The target was a polyketide cyclase from Micromonosporaceae.

Target sequence: MIHPWAGHGVSWARRDTYRSDVTQPRAESSMHAEALIAASPQQVYTHLVDVARWPDWVPGVRATRVPGGIRLGAEFEVEMYGARLEAVVTEYEPDTRFGWIGSSVDLSIYQAWILVPVAPGTHVIAKKVERELTTVLMRNSPAEEIYYAHQDTLLRLKQRAEGVAPSA

Starting nanobody sequence: EVQLVESGGGLVQPGRSLTLSCAASGFDVSMNNMGWYRQAPGKQRELVAAILVSNINYADSVKGRFTISRDNAKNSIYLQMNSLRPEDTALYYCARDDFDDDGGEFNYWGQGTQVTVSS

Backbone model:
């Protein structure tokens, strides 16, 4: 099946690894996506860090709880793909970088975004790493919708940022 | 520079308690997935306990006996080990779980602190 993002200017790659240097080896999926977004880095960043609004546009996110403002070290909750993650912002540079780590019972997630100005828009580089803490789950690929969620998130960010671009 | 320094190991009798400490420098423990691992002679290294934000995970073999905790002001994590058994004998490592795998390295490790449980 051809993925719905085909031909939308988003490039994407996934690498799965198996770490066996411990008694409880961990499956790891590393996902990388890039796109050119026709909006300023500030416009892109504003949508990206508005964690309270992620349920409106981020695939698979059902709810967030953001008790304070988003900044370096801020803690928040995100409910995605049937898991409640407790998360902390680990990278935060306005208009340039945003990153967080989070975990639930058996899952850890790292997600990071780098924004590079390119006239007239922004080159966005997105990385996600997922790690499972049980050996049983290390043998399974995620569901197809989870498999493509990272690329779909970047496409949704692109659409959202370009649709809200300032008018003169 | 990232550094992790474990302390508090020693020789103890079965049934006794120890507290391990890990002092971190060069990063904030509160913004990282931190853990304790152990390696017994001739065995693979195994996760003992991990902490991220408020999520805590324990190996089944230590649940109910061991407690991981974090002191953000001291930039340190601890492992309270109660009801120690001979099979807990191992070199215990503090670790920061690094999500960046570009170098093939998974964790930053301390030098370890030896725990020996013997009568």
């Amino acid at each position: 099946m051809i993925h719905p993002w085909a031909g939308h200017g988003v490039s994407w790659a996934r690498r799965d690894t198996y770490r066996s240097d411990v008694t409880q080896p961990r499956a790891e999926s590393s996902m990388h996506a890039e796109a050119l977004i026709a909006a300023s880095p500030q416009q892109v960043y504003t949508h990206l860090v508005d964690v309270a609004r992620w349920p409106d546009w981020v695939p698979g996110v059902r709810a967030t709880r953001v008790p304070g403002g988003i900044r370096l070290g801020a803690e928040f909750e995100v409910e995605m793909y049937g898991a409640r993650l407790e998360a902390v912002v680990t990278e935060y540079e306005p208009d340039t970088r945003f990153g967080w780590i989070g975990s639930s019972v058996d899952l850890s997630i790292y997600q990071a975004w780098i924004l590079v100005p390119v006239a007239p828009g922004t080159h966005v580089i997105a990385k996600k790493v997922e790690r499972e803490l049980t050996t049983v789950l290390m043998r399974n690929s995620p569901a197809e919708e989870i498999y493509y969620a990272h690329q779909d998130t970047l496409l949704r960010l692109k659409q959202r940022a370009e649709g809200v671009a300032p008018s003169a | 520079e990232v550094q992790l320094v474990e302390s508090g190991g020693g020789l103890v009798q079965p049934g006794r308690s120890l507290t391990l400490s890990c002092a971190a420098s060069g990063f904030d423990v509160s913004m990282n997935n931190m853990g304790w691992y152990r390696q017994a002679p001739g065995k693979q290294r195994e996760l003992v306990a991990a902490i991220l934000v408020s999520n805590i995970n324990y190996a089944d073999s230590v649940k109910g006996r061991f407690t991981i905790s974090r002191d953000n002001a001291k930039n340190s994590i601890y492992l309270q080990m109660n009801s120690l058994r001979p099979e807990d004998t191992a070199l215990y490592y503090c670790a920061r779980d690094d999500f960046d795998d570009d170098g093939g390295e998974f964790n930053y490790w301390g030098q370890g602190t030896q725990v020996t449980v013997s009568s």

All structures and effects of sequence changes were computed predictions, not measurements.

The first step made two substitutions in the binder's CDR2, V to H at position 53 and N to T at position 57 (numbered sequentially along the chain): predicted binding fell far below that of the starting design. V53 had rested against the target's E75, E86, A87 and V88, while N57 had only grazed the target. The variant could not be placed with confidence, so its contacts were unknown. A bulkier, more polar histidine may have fitted the valine's site poorly, but neither substitution was tested alone. The starting design remained the incumbent, the best so far.

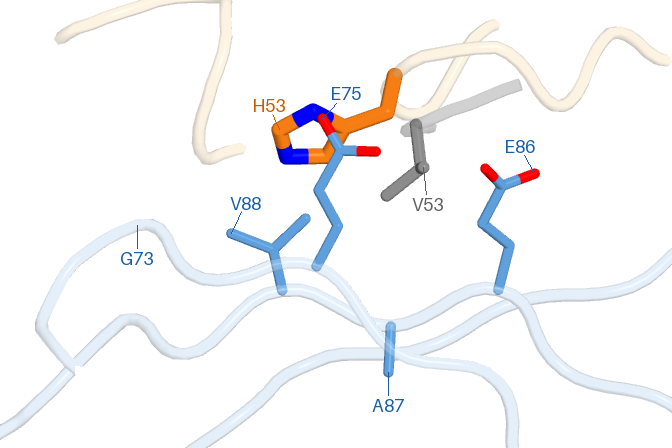
V to H at binder position 53, with the old side chain gray, the new one orange and target residues G73, E75, E86, A87 and V88 blue. These views use one predicted model apiece and draw its polar contacts as dashes; only those that persist from model to model count as bonds in the text.

Against the target, the variant with N to R at position 33, in CDR1, was predicted to perform better than the incumbent. The asparagine had lightly touched the target's I101 and S108. The longer arginine lay near the target's R131, a pairing of positive charges that would normally be unfavorable. Elsewhere, the binder's Q44 gained contact with target V22, and its F99 lost contact with target S108. These contacts did not explain the improvement, but R33 was carried forward.

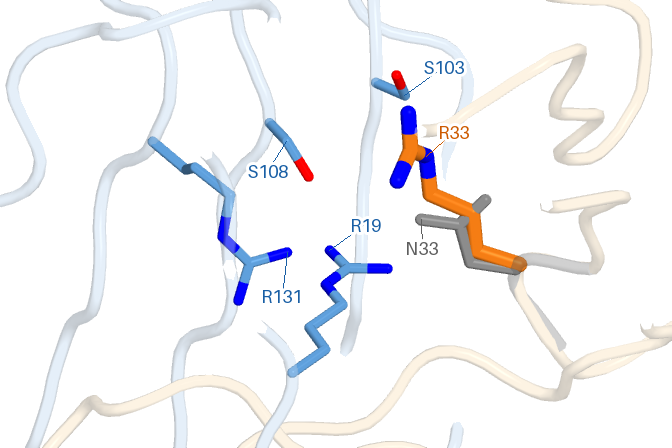
N to R at position 33, with the old binder laid onto the new pose beside target R19, S103, S108 and R131.

With S to N at position 54, in CDR2, binding was expected to be on par with the incumbent's. The serine had hydrogen-bonded to the target's E86 through both backbone and side chain, whereas the asparagine hardly reached it. The pose shifted and the binder's F99 regained target S108, which may have offset the loss. The incumbent kept its serine.

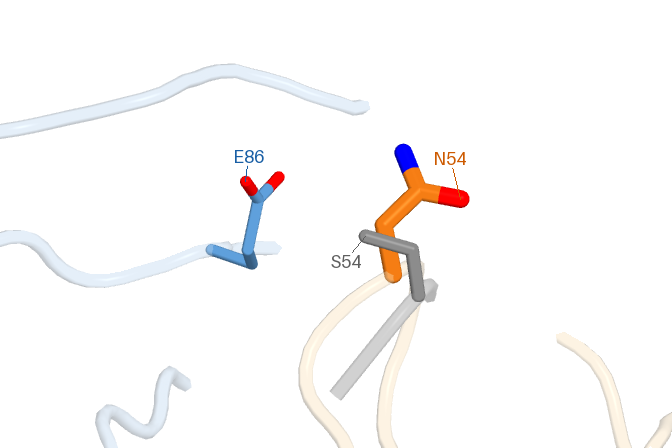
S to N at position 54, shown with target E86.

There was reason to expect that F to M at position 106, in CDR3, made binding neither stronger nor weaker. Neither side chain held a steady contact with the target, which probably explained the indifference, although the pose shifted and the binder's N55 stopped packing against target E86. The substitution was not kept.

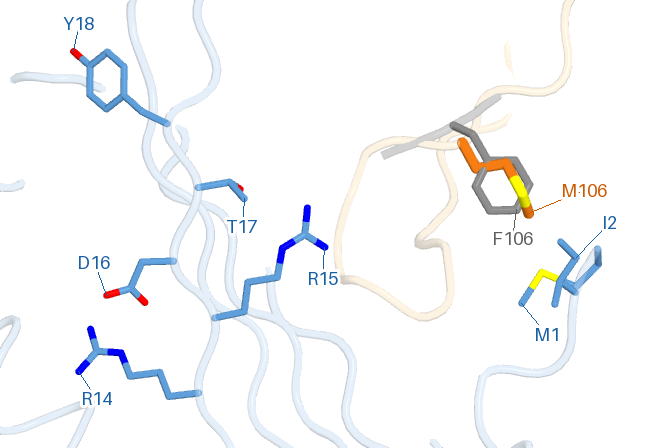
F to M at position 106, with target residues including R14, R15, D16, T17 and Y18.

Grafting D to N at position 98 and N to L at position 107 onto the incumbent's CDR3 improved its predicted grip. D98 had only brushed the target's R131, while N98 formed a backbone hydrogen bond to it. L107 lightly touched target R19 and P25, where the asparagine had made no lasting contact. The neighboring binder residue, F106, now settled against target R19 and E28, and the binder's Q44 traded its contact with target V22 for a hydrogen bond to the backbone of S20.

The pair may have helped by reseating the loop, since much of the new contact came from unchanged residues. Neither substitution could be credited alone, and both were carried forward.

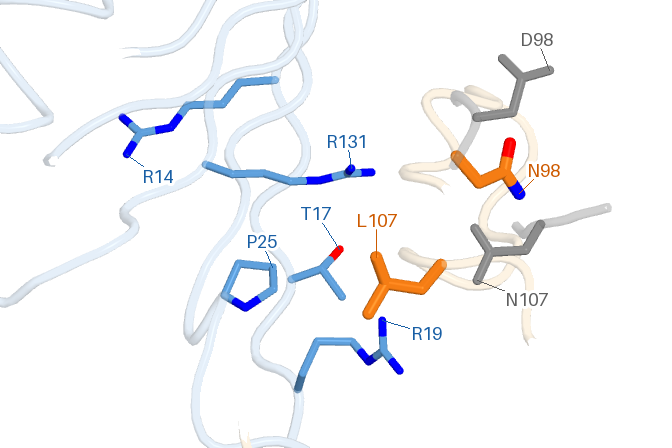
D to N at position 98 and N to L at position 107, with target R14, T17, R19, P25 and R131.

In the modelled complex, F to S at position 99 of CDR3 was a strongly affinity-reducing change. The phenylalanine had lain against the target's I101, Y110, V129 and R131, with a backbone hydrogen bond to K127. Serine offered a hydrogen bond to R131 instead, and the binder's M31 and N55 also lost contacts. Although binder N98 and D100 picked up target I101 and Y110, small polar residues apparently could not replace an aromatic ring on this largely hydrophobic patch. F99 stayed.

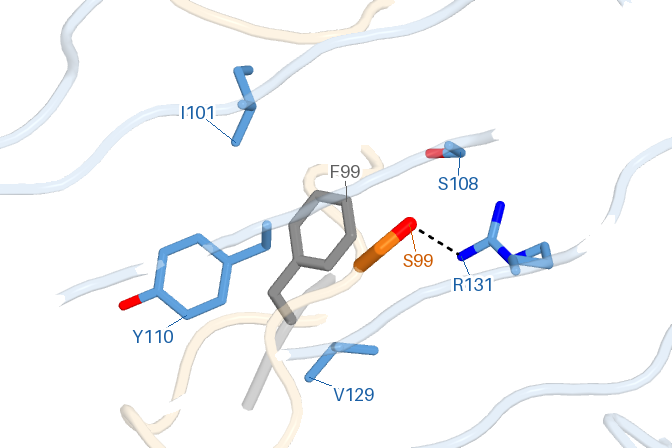
F to S at position 99, with target I101, S108, Y110, V129 and R131.

The next step combined L to M at position 52 with F to R at position 106: computed binding dropped far below the incumbent's. In CDR2, methionine kept the leucine's contacts with target I101, G102 and S103. F106, however, by now lay against target T17, R19, P25, E28 and R131, with a backbone hydrogen bond to R131, and arginine retained only a glancing touch on that residue. A positive charge among target arginines was the likelier culprit, though the binder's S54 and N55 also lost backbone hydrogen bonds to target E86. Both substitutions were discarded.

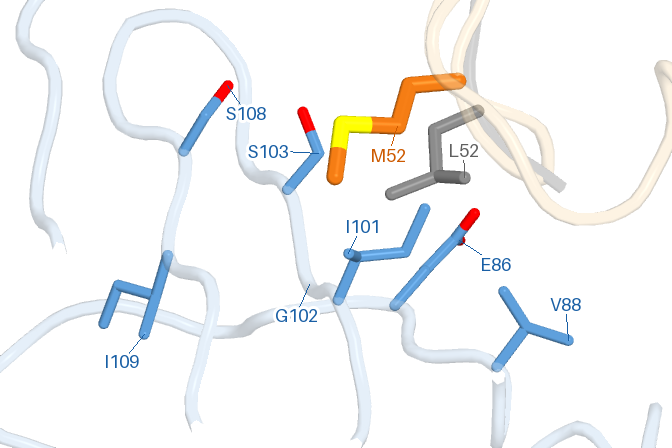
L to M at position 52, with target residues including I101, G102 and S103.

The variant with S to L at position 54 was predicted to perform worse against the target than the incumbent. Leucine leaned on the target's E86 but made neither of the serine's hydrogen bonds, and the binder's N55 lost its backbone bond to the same glutamate. Asparagine had earlier given up the serine's bonds at no clear cost, so the penalty may have come from placing a nonpolar group against a charge, or from disturbing N55. S54 was retained.

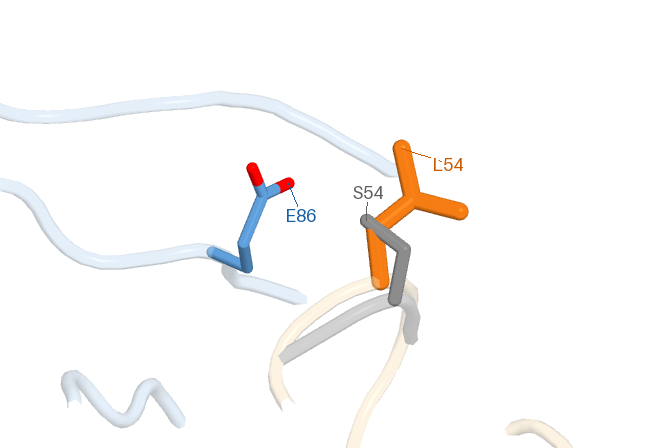
S to L at position 54, shown with target E86.

For M to I at position 31, in CDR1, binding was expected to be much weaker than the incumbent's. Methionine had nestled against the target's L72, G73 and T90, and the variant yielded no reliable pose. Both residues are hydrophobic, so shape may have mattered: isoleucine branches close to the backbone and lacks methionine's flexible reach. The incumbent stood.

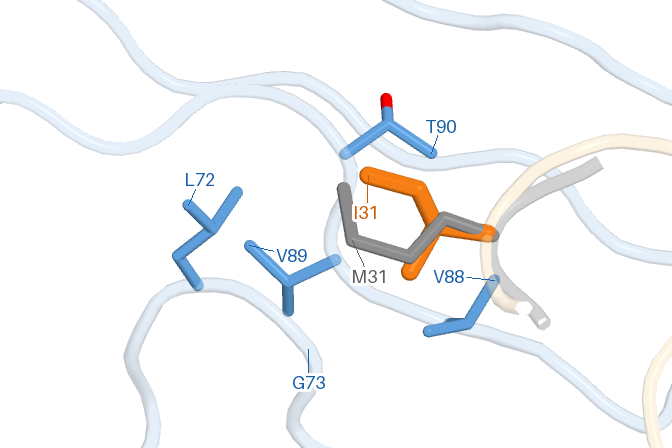
M to I at position 31, with target L72, G73, V88, V89 and T90.

There was reason to expect that S to T at position 30, together with F to G at position 106, made binding much weaker. In CDR1, the binder's S30 had only skimmed target V88, and threonine made no stable contact. Glycine gave up the ring's broad packing and the backbone bond to target R131, leaving faint contacts with R19 and R26. The missing ring seemed the larger loss, although binder M31 and E46 also came away from target T90 and T23, respectively. Neither substitution was kept.

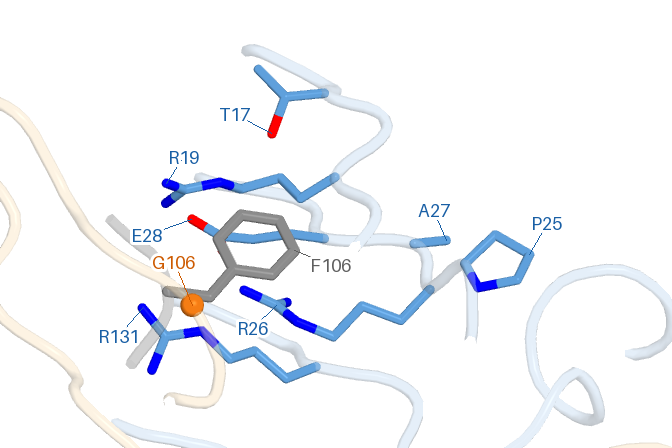
F to G at position 106, with target residues including T17, R19, P25, E28 and R131.

Grafting G to W at position 103 onto the incumbent greatly loosened its modelled grip. This CDR3 glycine had made no steady contact, and tryptophan added packing against the target's S30 and V129. However, the binder's F106 lost target T17 and R19, its E46 lost target T23, and its R33 came close to the like charge of target R131. The large ring probably disrupted more than it added, and G103 remained.

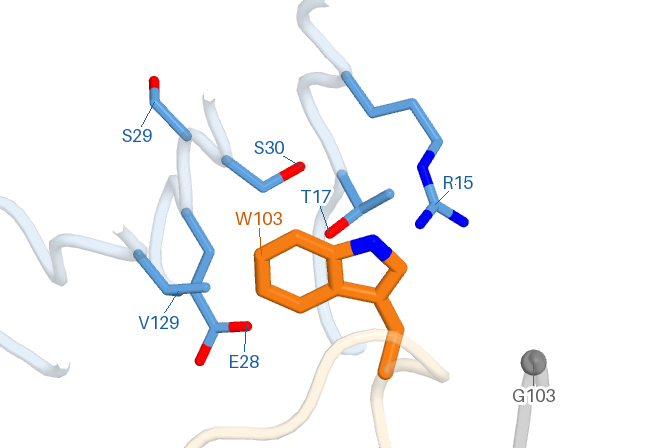
G to W at position 103, with the old binder laid onto the new pose near target residues including T17, S30 and V129.

For the binder in complex with the target, F to P at position 106 was predicted to reduce affinity sharply. Proline kept none of the phenylalanine's contacts, and the binder's Q44 and N55 lost hydrogen bonds to target S20 and S103, respectively. Proline lacks both an aromatic ring and a backbone NH, and it restricts the loop's shape, any of which could have contributed. Methionine had probably been tolerated here because F106 had not yet engaged the target. The incumbent was unchanged.

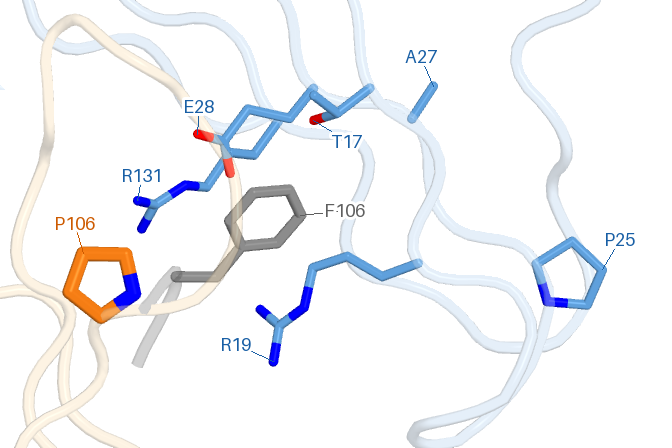
F to P at position 106, with target T17, R19, P25, A27, E28 and R131.

Another step paired N to D at position 98 with F to Y at position 106: predicted binding went down relative to the incumbent. The restored aspartate kept the backbone hydrogen bond to target R131, so that bond did not require asparagine. The pose shifted, and tyrosine found no lasting contact despite differing from phenylalanine by only a hydroxyl. Either that hydroxyl or the returning negative charge could have unseated the loop, and the pair was dropped.

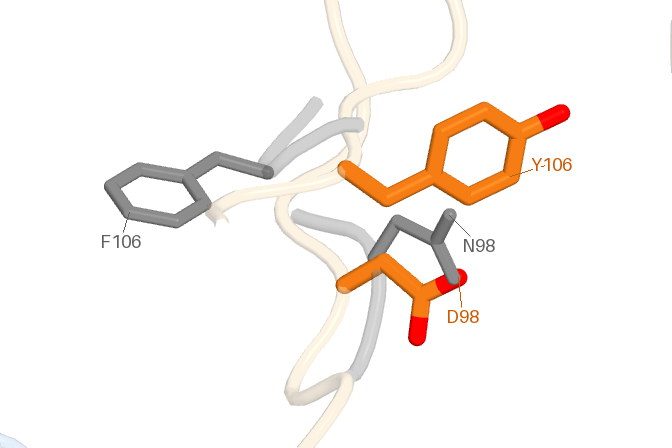
N to D at position 98 and F to Y at position 106, with the old binder laid onto the new pose and no target residue close enough to be drawn.

Against the target, the variant with L to D at position 52 and N to I at position 98 was predicted to perform far worse than the incumbent. L52 had covered target I101, G102 and S103, and N98 had bonded through its backbone to target R131. No trustworthy pose emerged for comparison. Burying a charge in the leucine's place would plausibly be costly, but isoleucine might also have distorted CDR3. Neither was adopted.

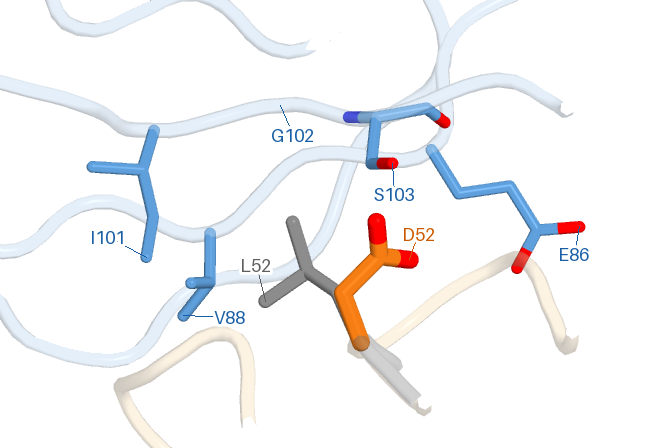
L to D at position 52, with the variant laid onto the earlier design's pose beside target E86, V88, I101, G102 and S103.

With S to M at position 30 and D to L at position 100, binding was expected to be far weaker than the incumbent's. Both positions stayed at the fringe: methionine grazed target G73 as well as V88, and leucine, like the aspartate, scarcely met target K127. The binder's D97 gained a salt bridge to target R26, while its F106 lost target T17. These modest changes did not account for so large a drop, and the variant was set aside.

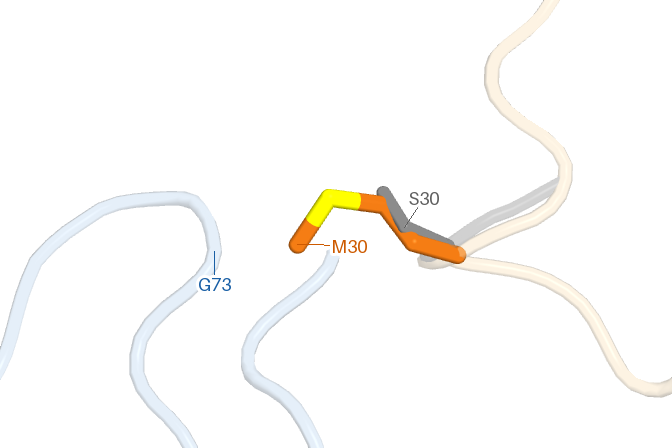
S to M at binder position 30, shown with target G73.

The best design overall carried N to R at position 33, D to N at position 98 and N to L at position 107. It was predicted to bind far better than the starting nanobody, with moderate confidence in its modelled interface.

Final sequence: EVQLVESGGGLVQPGRSLTLSCAASGFDVSMNRMGWYRQAPGKQRELVAAILVSNINYADSVKGRFTISRDNAKNSIYLQMNSLRPEDTALYYCARDNFDDDGGEFLYWGQGTQVTVSS

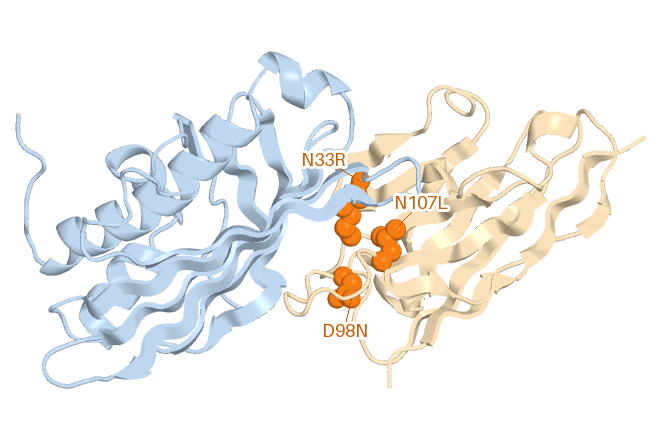
The whole final complex, with the target pale blue, the binder pale orange and the side chains that differ from the start as orange spheres.

Taken together, the predictions favored a binder with phenylalanines at 99 and 106 in CDR3, the first on the target's I101, Y110 and V129 and the second among its T17, R19, P25, E28 and R131. They favored arginine at 33, which in the final model hydrogen-bonded to target S103, and the pairing of N98 with L107. They also supported keeping flexible methionine at 31, a small polar residue at 54 beside target E86 and, less certainly, aliphatic side chains at 52 and 53. The changes to avoid were removing either seated ring, branching at 31, leucine at 54, bulk at 103 and probably charge at 52.